The target is a DUF4371 domain-containing protein from Pancrustacea, possibly a single domain of it.

Target sequence: MSSDIESFLCNYLQTTHFSIQLDESTLPDNAALLLAYVRFVMNQEIYEELLFARTLITDTKGESIFHVLKDYFIEKAIPLSNIISVATDGAPAMVGRYRGFISYLKQNVSGVLAIHCVIHRQHLVAKNLSSV

Starting nanobody, numbered sequentially rather than by an antibody scheme: QVQLVESGGGLVQAGGSLRLSCAASGFTFSVAVWAWYRQAPGKEREWVAAIITGNDETKYADSVKGRFTISRDNAKNTVYLQMNSLKPEDTAVYYCYVLSTGKYWGQGTQVTVSA

All structures and binding effects described here come from computation, not measurement.

## Round 1: T28L + G54D + L99K

Relative to the starting design, T28L + G54D + L99K is predicted to strengthen the association with the target. In the binder's CDR1, Leu28 rests on the target's helical Ile5, as threonine did. In CDR3, Lys99 likewise takes over the old leucine's contact with target Leu35. Binder Phe27, meanwhile, loses touch with target Ser130.

The clearest change is in CDR2. Gly54 had no lasting contact, whereas Asp54 lies against target Phe52 and Arg54, hydrogen bonds to the backbone of Ala53 and forms a salt bridge with Arg54. A carboxylate suits a strand that offers both a backbone partner and a positive charge, but this round alone cannot divide the credit among the swaps. All three go forward in the current lead.

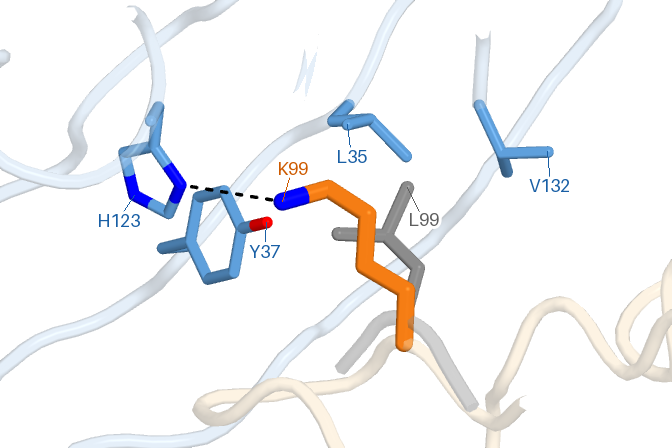
The L99K swap near target Leu35, Tyr37, His123 and Val132, with the old side chain in gray, the new one in orange and the target's residues in blue. Each close-up shows one of several predicted models, with close polar atoms joined by dashes; the discussion ignores those that don't recur across predictions.

## Round 2: Y97P

The predicted consequence of Y97P is greatly weakened binding. Binder Tyr97, at the base of CDR3, has no steady contact with the target, yet the proline variant cannot be placed on the target with confidence. Proline restricts the backbone and lacks the amide hydrogen that a strand uses to pair with its neighbor, so the damage may lie within the nanobody itself. Tyr97 stays.

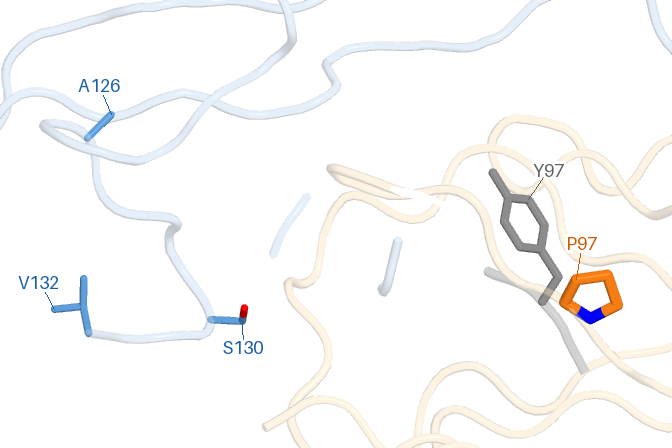
The Y97P swap, shown with target Ala126, Ser130 and Val132.

## Round 3: V33L

The V33L substitution sharply reduces predicted affinity for the target. Val33, in the binder's CDR1, only grazes target Leu33. Leucine grazes target Leu27 as well, and the binder shifts. Its Ser30 gains contact with target Leu50 and its Ile52 with target Leu33, but its Val31 comes away from Leu50 and Phe52, and its Asp54 no longer packs against Arg54.

A larger hydrophobic residue can look attractive beside target leucines. Here the extra length appears to displace established contacts while gaining little of its own. Valine is kept.

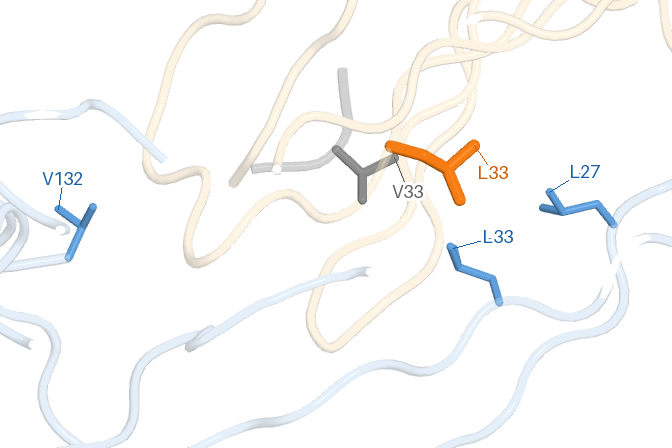
The binder's V33L swap beside target Leu27, Leu33 and Val132.

## Round 4: E57S

In the prediction, the E57S variant seems to bind the target less strongly than the current lead. Glu57, in the binder's CDR2, hydrogen bonds to target Thr55. Ser57 holds no lasting contact, and the binder adopts a different pose. Serine can also form hydrogen bonds, but it is probably too short to reach this partner. The lead retains Glu57.

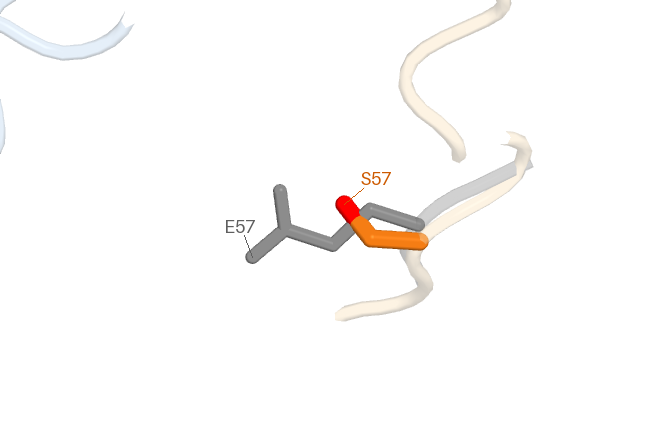
The E57S swap, with the old binder laid onto the new pose and no target residue close enough to be drawn.

## Round 5: D54G

D54G, by prediction, is a probable impairment to binding. Returning this CDR2 position to glycine removes the packing against target Phe52 and Arg54, the hydrogen bond to the Ala53 backbone and the salt bridge with Arg54.

This reversal isolates one of the swaps from round 1. With binder Leu28 and Lys99 still present, the design does worse without the aspartate, so Asp54 makes a contribution of its own and is kept. The separate value of the other two swaps is not established.

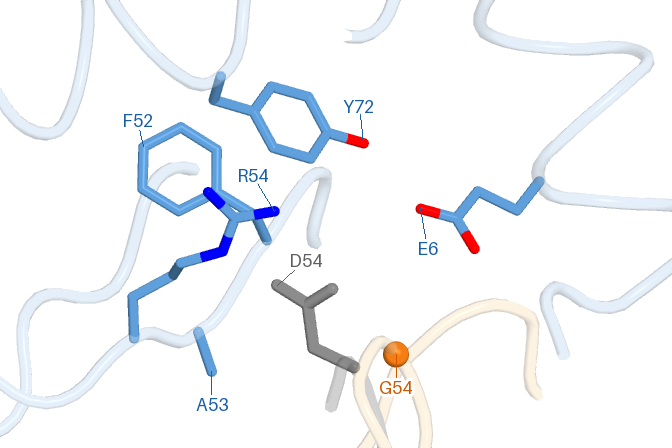
The D54G swap among target Glu6, Phe52, Ala53, Arg54 and Tyr72.

## Round 6: D54S

The D54S variant is predicted to be a much worse binder than the current lead. Serine keeps a small polar group at binder position 54, but no dependable pose emerges for the complex. Without a negative charge it cannot replace the salt bridge to target Arg54, which is a plausible part of the loss. The contacts do not explain why it fares even worse than glycine. Asp54 remains.

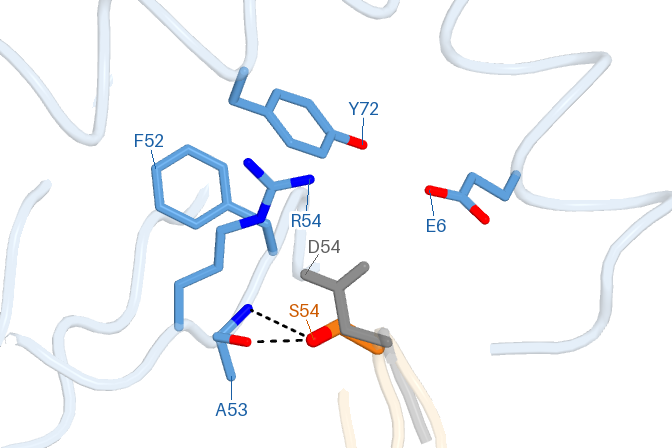
The D54S swap, shown with target Glu6, Phe52, Ala53, Arg54 and Tyr72.

## Round 7: I52Y

Relative to the current lead, I52Y greatly weakens the predicted association with the target. Ile52, in the binder's CDR2, sits against the small strand residue Ala53 of the target. With tyrosine there, the binder finds no reliable placement. A long, rigid ring probably does not fit where a compact aliphatic side chain does, although this cannot be confirmed without a trustworthy pose. Ile52 is retained.

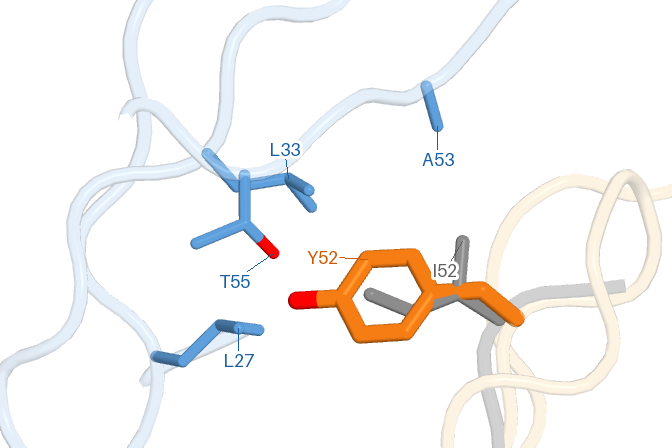
The I52Y variant laid onto the earlier design's pose, with target Leu27, Leu33, Ala53 and Thr55.

## Round 8: Y97N

The computed consequence of Y97N is weakened binding. Neither tyrosine nor asparagine at this CDR3 position keeps a steady hold on the target, so direct contacts do not account for the result. Asparagine has the amide hydrogen that proline lacks and does less harm, yet it still falls short. Together the two variants suggest that the tyrosine helps support the binder's own structure, and it stays in place.

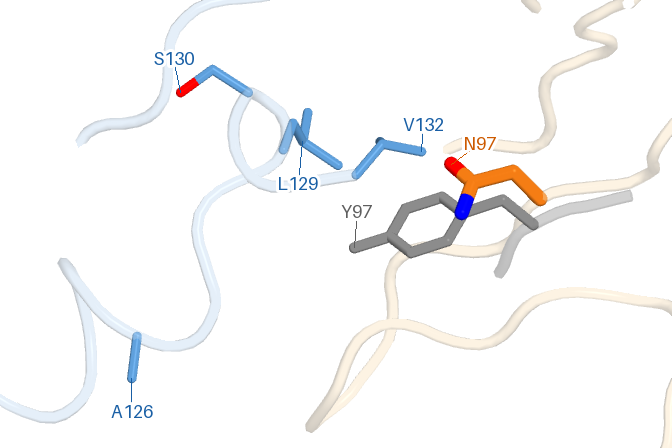
The Y97N swap, shown with target Ala126, Leu129, Ser130 and Val132.

## Round 9: K59R

The K59R substitution enhances predicted affinity for the target. Lys59, in the binder's CDR2, already lies against target Leu27 and Asp29 and forms a salt bridge with Asp29. Arg59 preserves all of this and also reaches target Ala31.

The swap keeps the positive charge that the acidic loop residue calls for and spreads it over a broad, flat guanidinium group. That shape probably covers the surface better than the narrow tip of lysine. Arg59 joins the current lead.

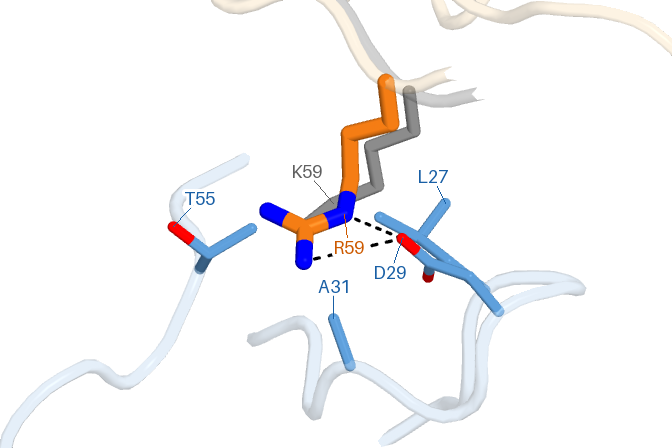
The K59R swap beside target Leu27, Asp29, Ala31 and Thr55.

## Round 10: S100R

The modelled S100R variant seems to bind the target about as strongly as the current lead. Ser100, in the binder's CDR3, only brushes target Tyr37 and Leu50. Arg100 makes a backbone hydrogen bond to Tyr37, a salt bridge with Glu49 and a hydrogen bond to Ser130. Elsewhere, binder Leu28 gains a backbone-to-backbone hydrogen bond with target Ser130 and packs against Val132, while binder Ser30 leaves target Ile5.

A richer set of contacts need not bring a net gain. The cost of immobilizing a flexible arginine and stripping water from its charge may offset the new bonds. The swap is not carried forward.

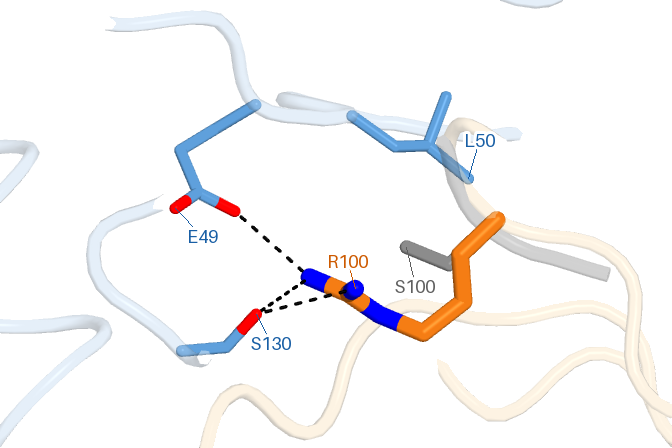
The S100R swap near target Glu49, Leu50 and Ser130.

## Round 11: V33L

V33L, now tried with Arg59 in the binder, is a probable and severe impairment to predicted binding. Valine lightly touches target Leu27 and Leu33; leucine lightly touches Ser25 and Leu33, and the pose moves again. Binder Ser30 gains a hydrogen bond to the backbone of target Leu50, and binder Ala32 meets target Leu35 and Leu50. In exchange, binder Leu28 and Ser30 lose target Ile5, and binder Val31 loses Leu50.

In both backgrounds the swap pulls Val31 off Leu50, reinforcing the inference that leucine here disturbs how CDR1 is seated. Val33 stays.

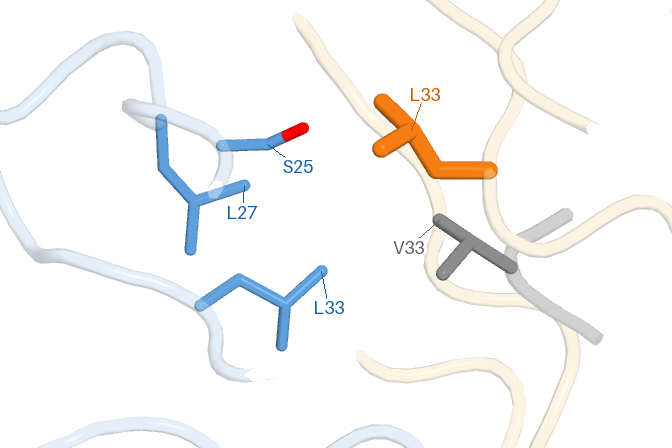
The binder's V33L swap beside target Ser25, Leu27 and Leu33.

## Round 12: N55V

The N55V variant is computed to bind the target less well than the current lead. Asn55, in the binder's CDR2, makes only glancing contact with target Arg54, and valine makes none that lasts. Binder Phe29 gains contact with target Glu49, but binder Leu28 and Ser30 lose Ile5, and the neighboring Asp54 loses Phe52.

Asparagine readily adopts turn conformations that the branched valine disfavors, so the swap may distort the loop that presents Asp54. The lead keeps Asn55.

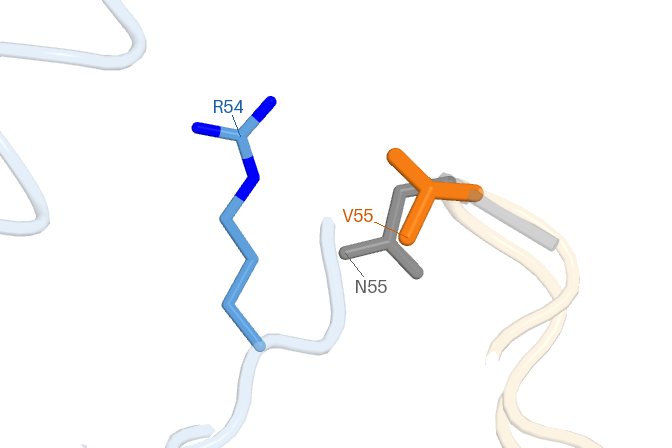
The N55V swap near target Arg54.

## Round 13: G26L + D54S + S100P

Relative to the current lead, G26L + D54S + S100P is predicted to weaken the association greatly. Binder position 26, in CDR1, has no steady target contact as either glycine or leucine. Ser54 packs against target Phe52 and Ala53 and keeps the hydrogen bond to the Ala53 backbone. It removes aspartate's like-charge approach to target Glu6, but also the salt bridge with Arg54. Pro100 trades serine's light contact with target Tyr37 and Leu50 for packing against Leu35.

The pose shifts, bringing binder Val33 onto target Leu27, Ile52 onto Leu33 and Lys99 into a hydrogen bond with Ser25. Binder Ser30 loses target Ile5, and Val31 loses Leu50 and Phe52. D54S was very damaging alone and may suffice to explain the result, while the effects of its companions cannot be separated. None is adopted.

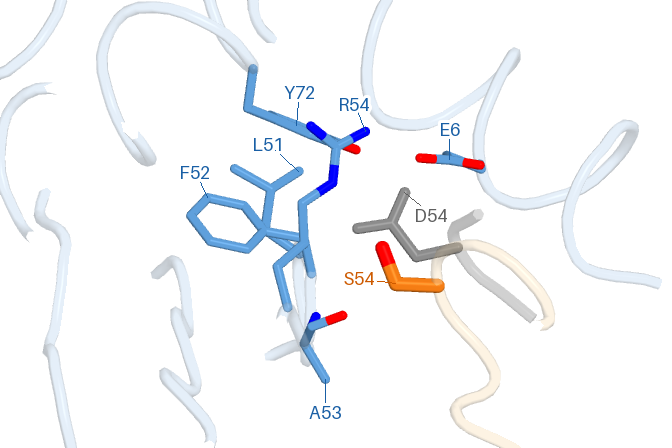
The D54S swap among target Glu6, Leu51, Phe52, Ala53, Arg54 and Tyr72.

## Round 14: D54E

The expected consequence of D54E is weaker binding. Binder Glu54 reproduces aspartate's packing against target Phe52 and Arg54, its hydrogen bond to the Ala53 backbone and its salt bridge, and it adds contact with Tyr72. It remains close to the like charge of target Glu6, and the pose shifts.

Charge alone is evidently not enough. The extra methylene group may force the binder to move in order to make the same bonds. Considered alongside glycine and serine, this suggests that the site needs both the charge and the length of aspartate, which is retained.

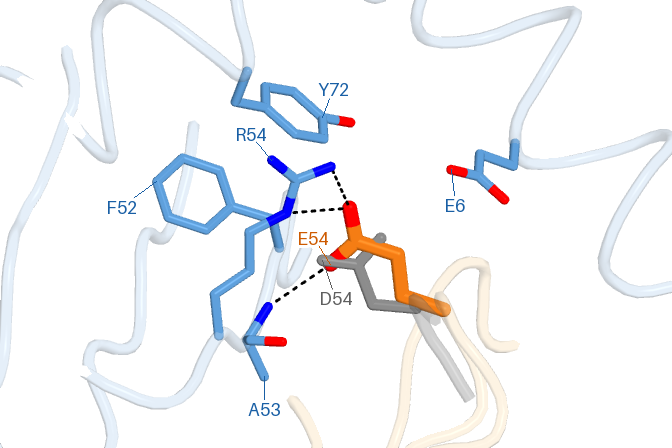
The D54E swap among target Glu6, Phe52, Ala53, Arg54 and Tyr72.

## Round 15: F27Y + S30A + T101I

The combined F27Y + S30A + T101I substitution is roughly neutral with respect to predicted affinity. In the binder's CDR1, Phe27 lay against target Ser130, whereas Tyr27 hydrogen bonds to Glu49. Ala30 keeps serine's contact with target Glu6 but not with Ile5. In CDR3, Ile101 packs against target Tyr37, Glu48 and Glu49 as threonine did, but lacks the hydroxyl and loses the hydrogen bond to Asn128.

Each swap may matter little, or gains and losses may cancel. The current lead is unchanged.

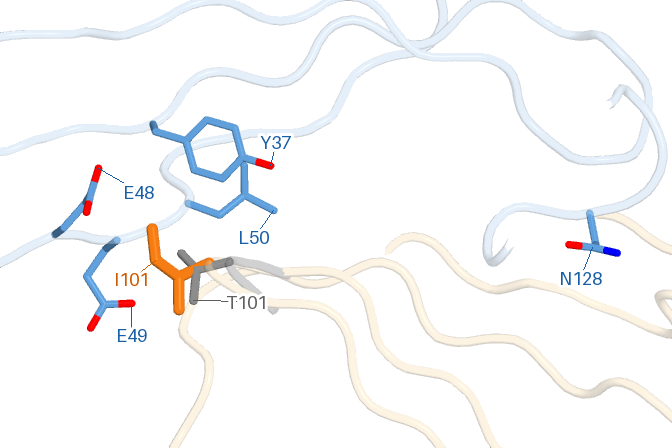
The T101I swap beside target Tyr37, Glu48, Glu49, Leu50 and Asn128.

## Round 16: S100V

It seems from the prediction that the S100V variant binds less strongly than the current lead. In place of serine's faint contact with target Tyr37 and Leu50, binder Val100 makes a backbone hydrogen bond to Tyr37, which does not explain the decline. Size alone is an unlikely cause, since arginine was tolerated. Valine's branching next to the backbone, or its lack of a polar group, may suit this part of CDR3 poorly. Ser100 stays.

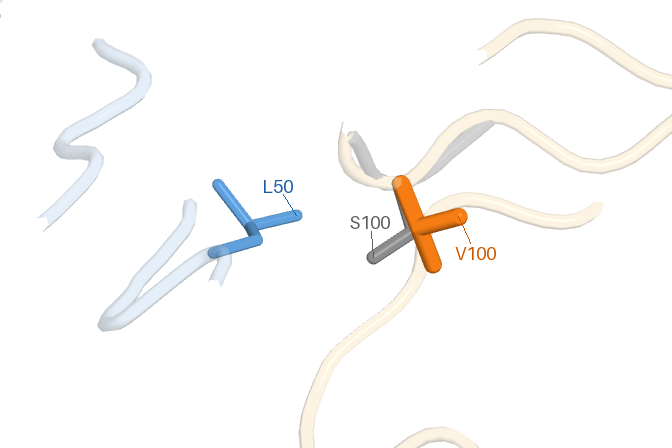
The S100V swap near target Leu50.

## Round 17: A35I

A35I is a probable improvement in predicted binding to the target. Binder Ala35, at the end of CDR1, has no lasting target contact. Ile35 reaches the target's loop residue Pro28, and binder Ser30 gains a hydrogen bond to the backbone of target Leu50.

The nonpolar proline ring is a good partner for an aliphatic side chain, and isoleucine probably fills space that alanine left empty. The swap is carried forward.

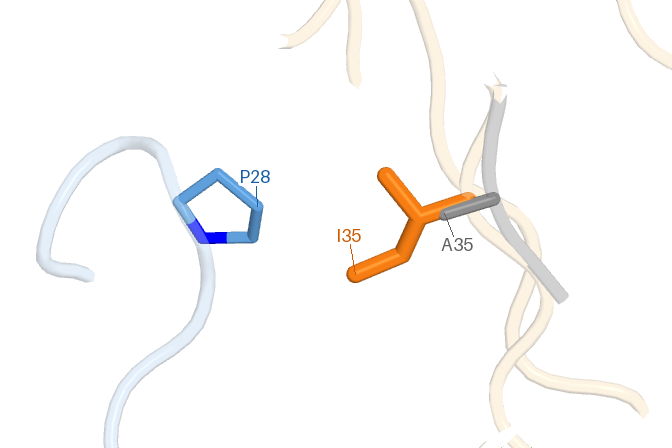
The A35I swap beside target Pro28.

## What the target asks of a binder

The best design overall carries T28L + A35I + G54D + K59R + L99K. It is predicted to bind far better than the starting nanobody, and its interface is modelled with confidence.

Final sequence: QVQLVESGGGLVQAGGSLRLSCAASGFLFSVAVWIWYRQAPGKEREWVAAIITDNDETRYADSVKGRFTISRDNAKNTVYLQMNSLKPEDTAVYYCYVKSTGKYWGQGTQVTVSA

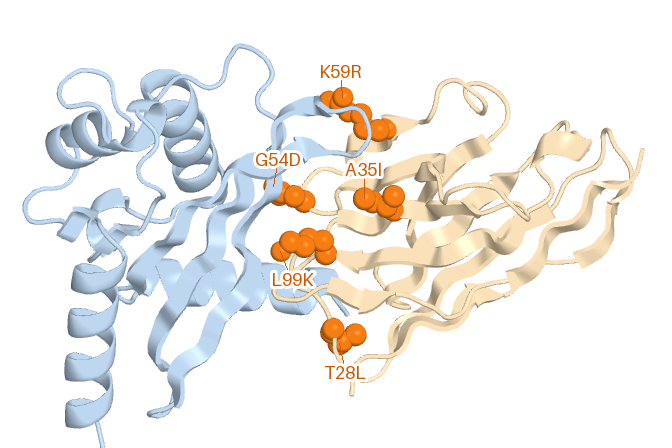
The whole final complex, with the target in pale blue, the binder in pale orange and the side chains that differ from the start as orange spheres.

The predictions favor a CDR2 closely matched to the target in charge and reach. Binder position 54 does best as aspartate, pairing with target Arg54 and the Ala53 backbone despite the nearby Glu6. Position 57 favors glutamate over serine for reaching Thr55, and position 59 favors arginine against Leu27 and Asp29.

The modelled packing relies on aliphatic residues of moderate size: binder Ile52 on target Leu27 and Ala53, Val31 on Leu50 and Phe52, Leu28 on Met1 and Ile5, and Ile35 joining the framework's Trp47 on Pro28. Polar contacts complete the interface, with binder Ser30 hydrogen bonding to target Glu49 and the Leu50 backbone, Lys99 and the Ser100 backbone bonding to Tyr37, and Thr101 resting on Glu48 and Glu49.

The predictions disfavor leucine at binder position 33, tyrosine at 52, valine at 55 or 100, and glycine, serine or glutamate at 54. They also favor keeping Tyr97, even without a steady target contact. Added size is favored where it appears to fill a gap while preserving existing contacts, and disfavored where it pushes the binder out of its pose.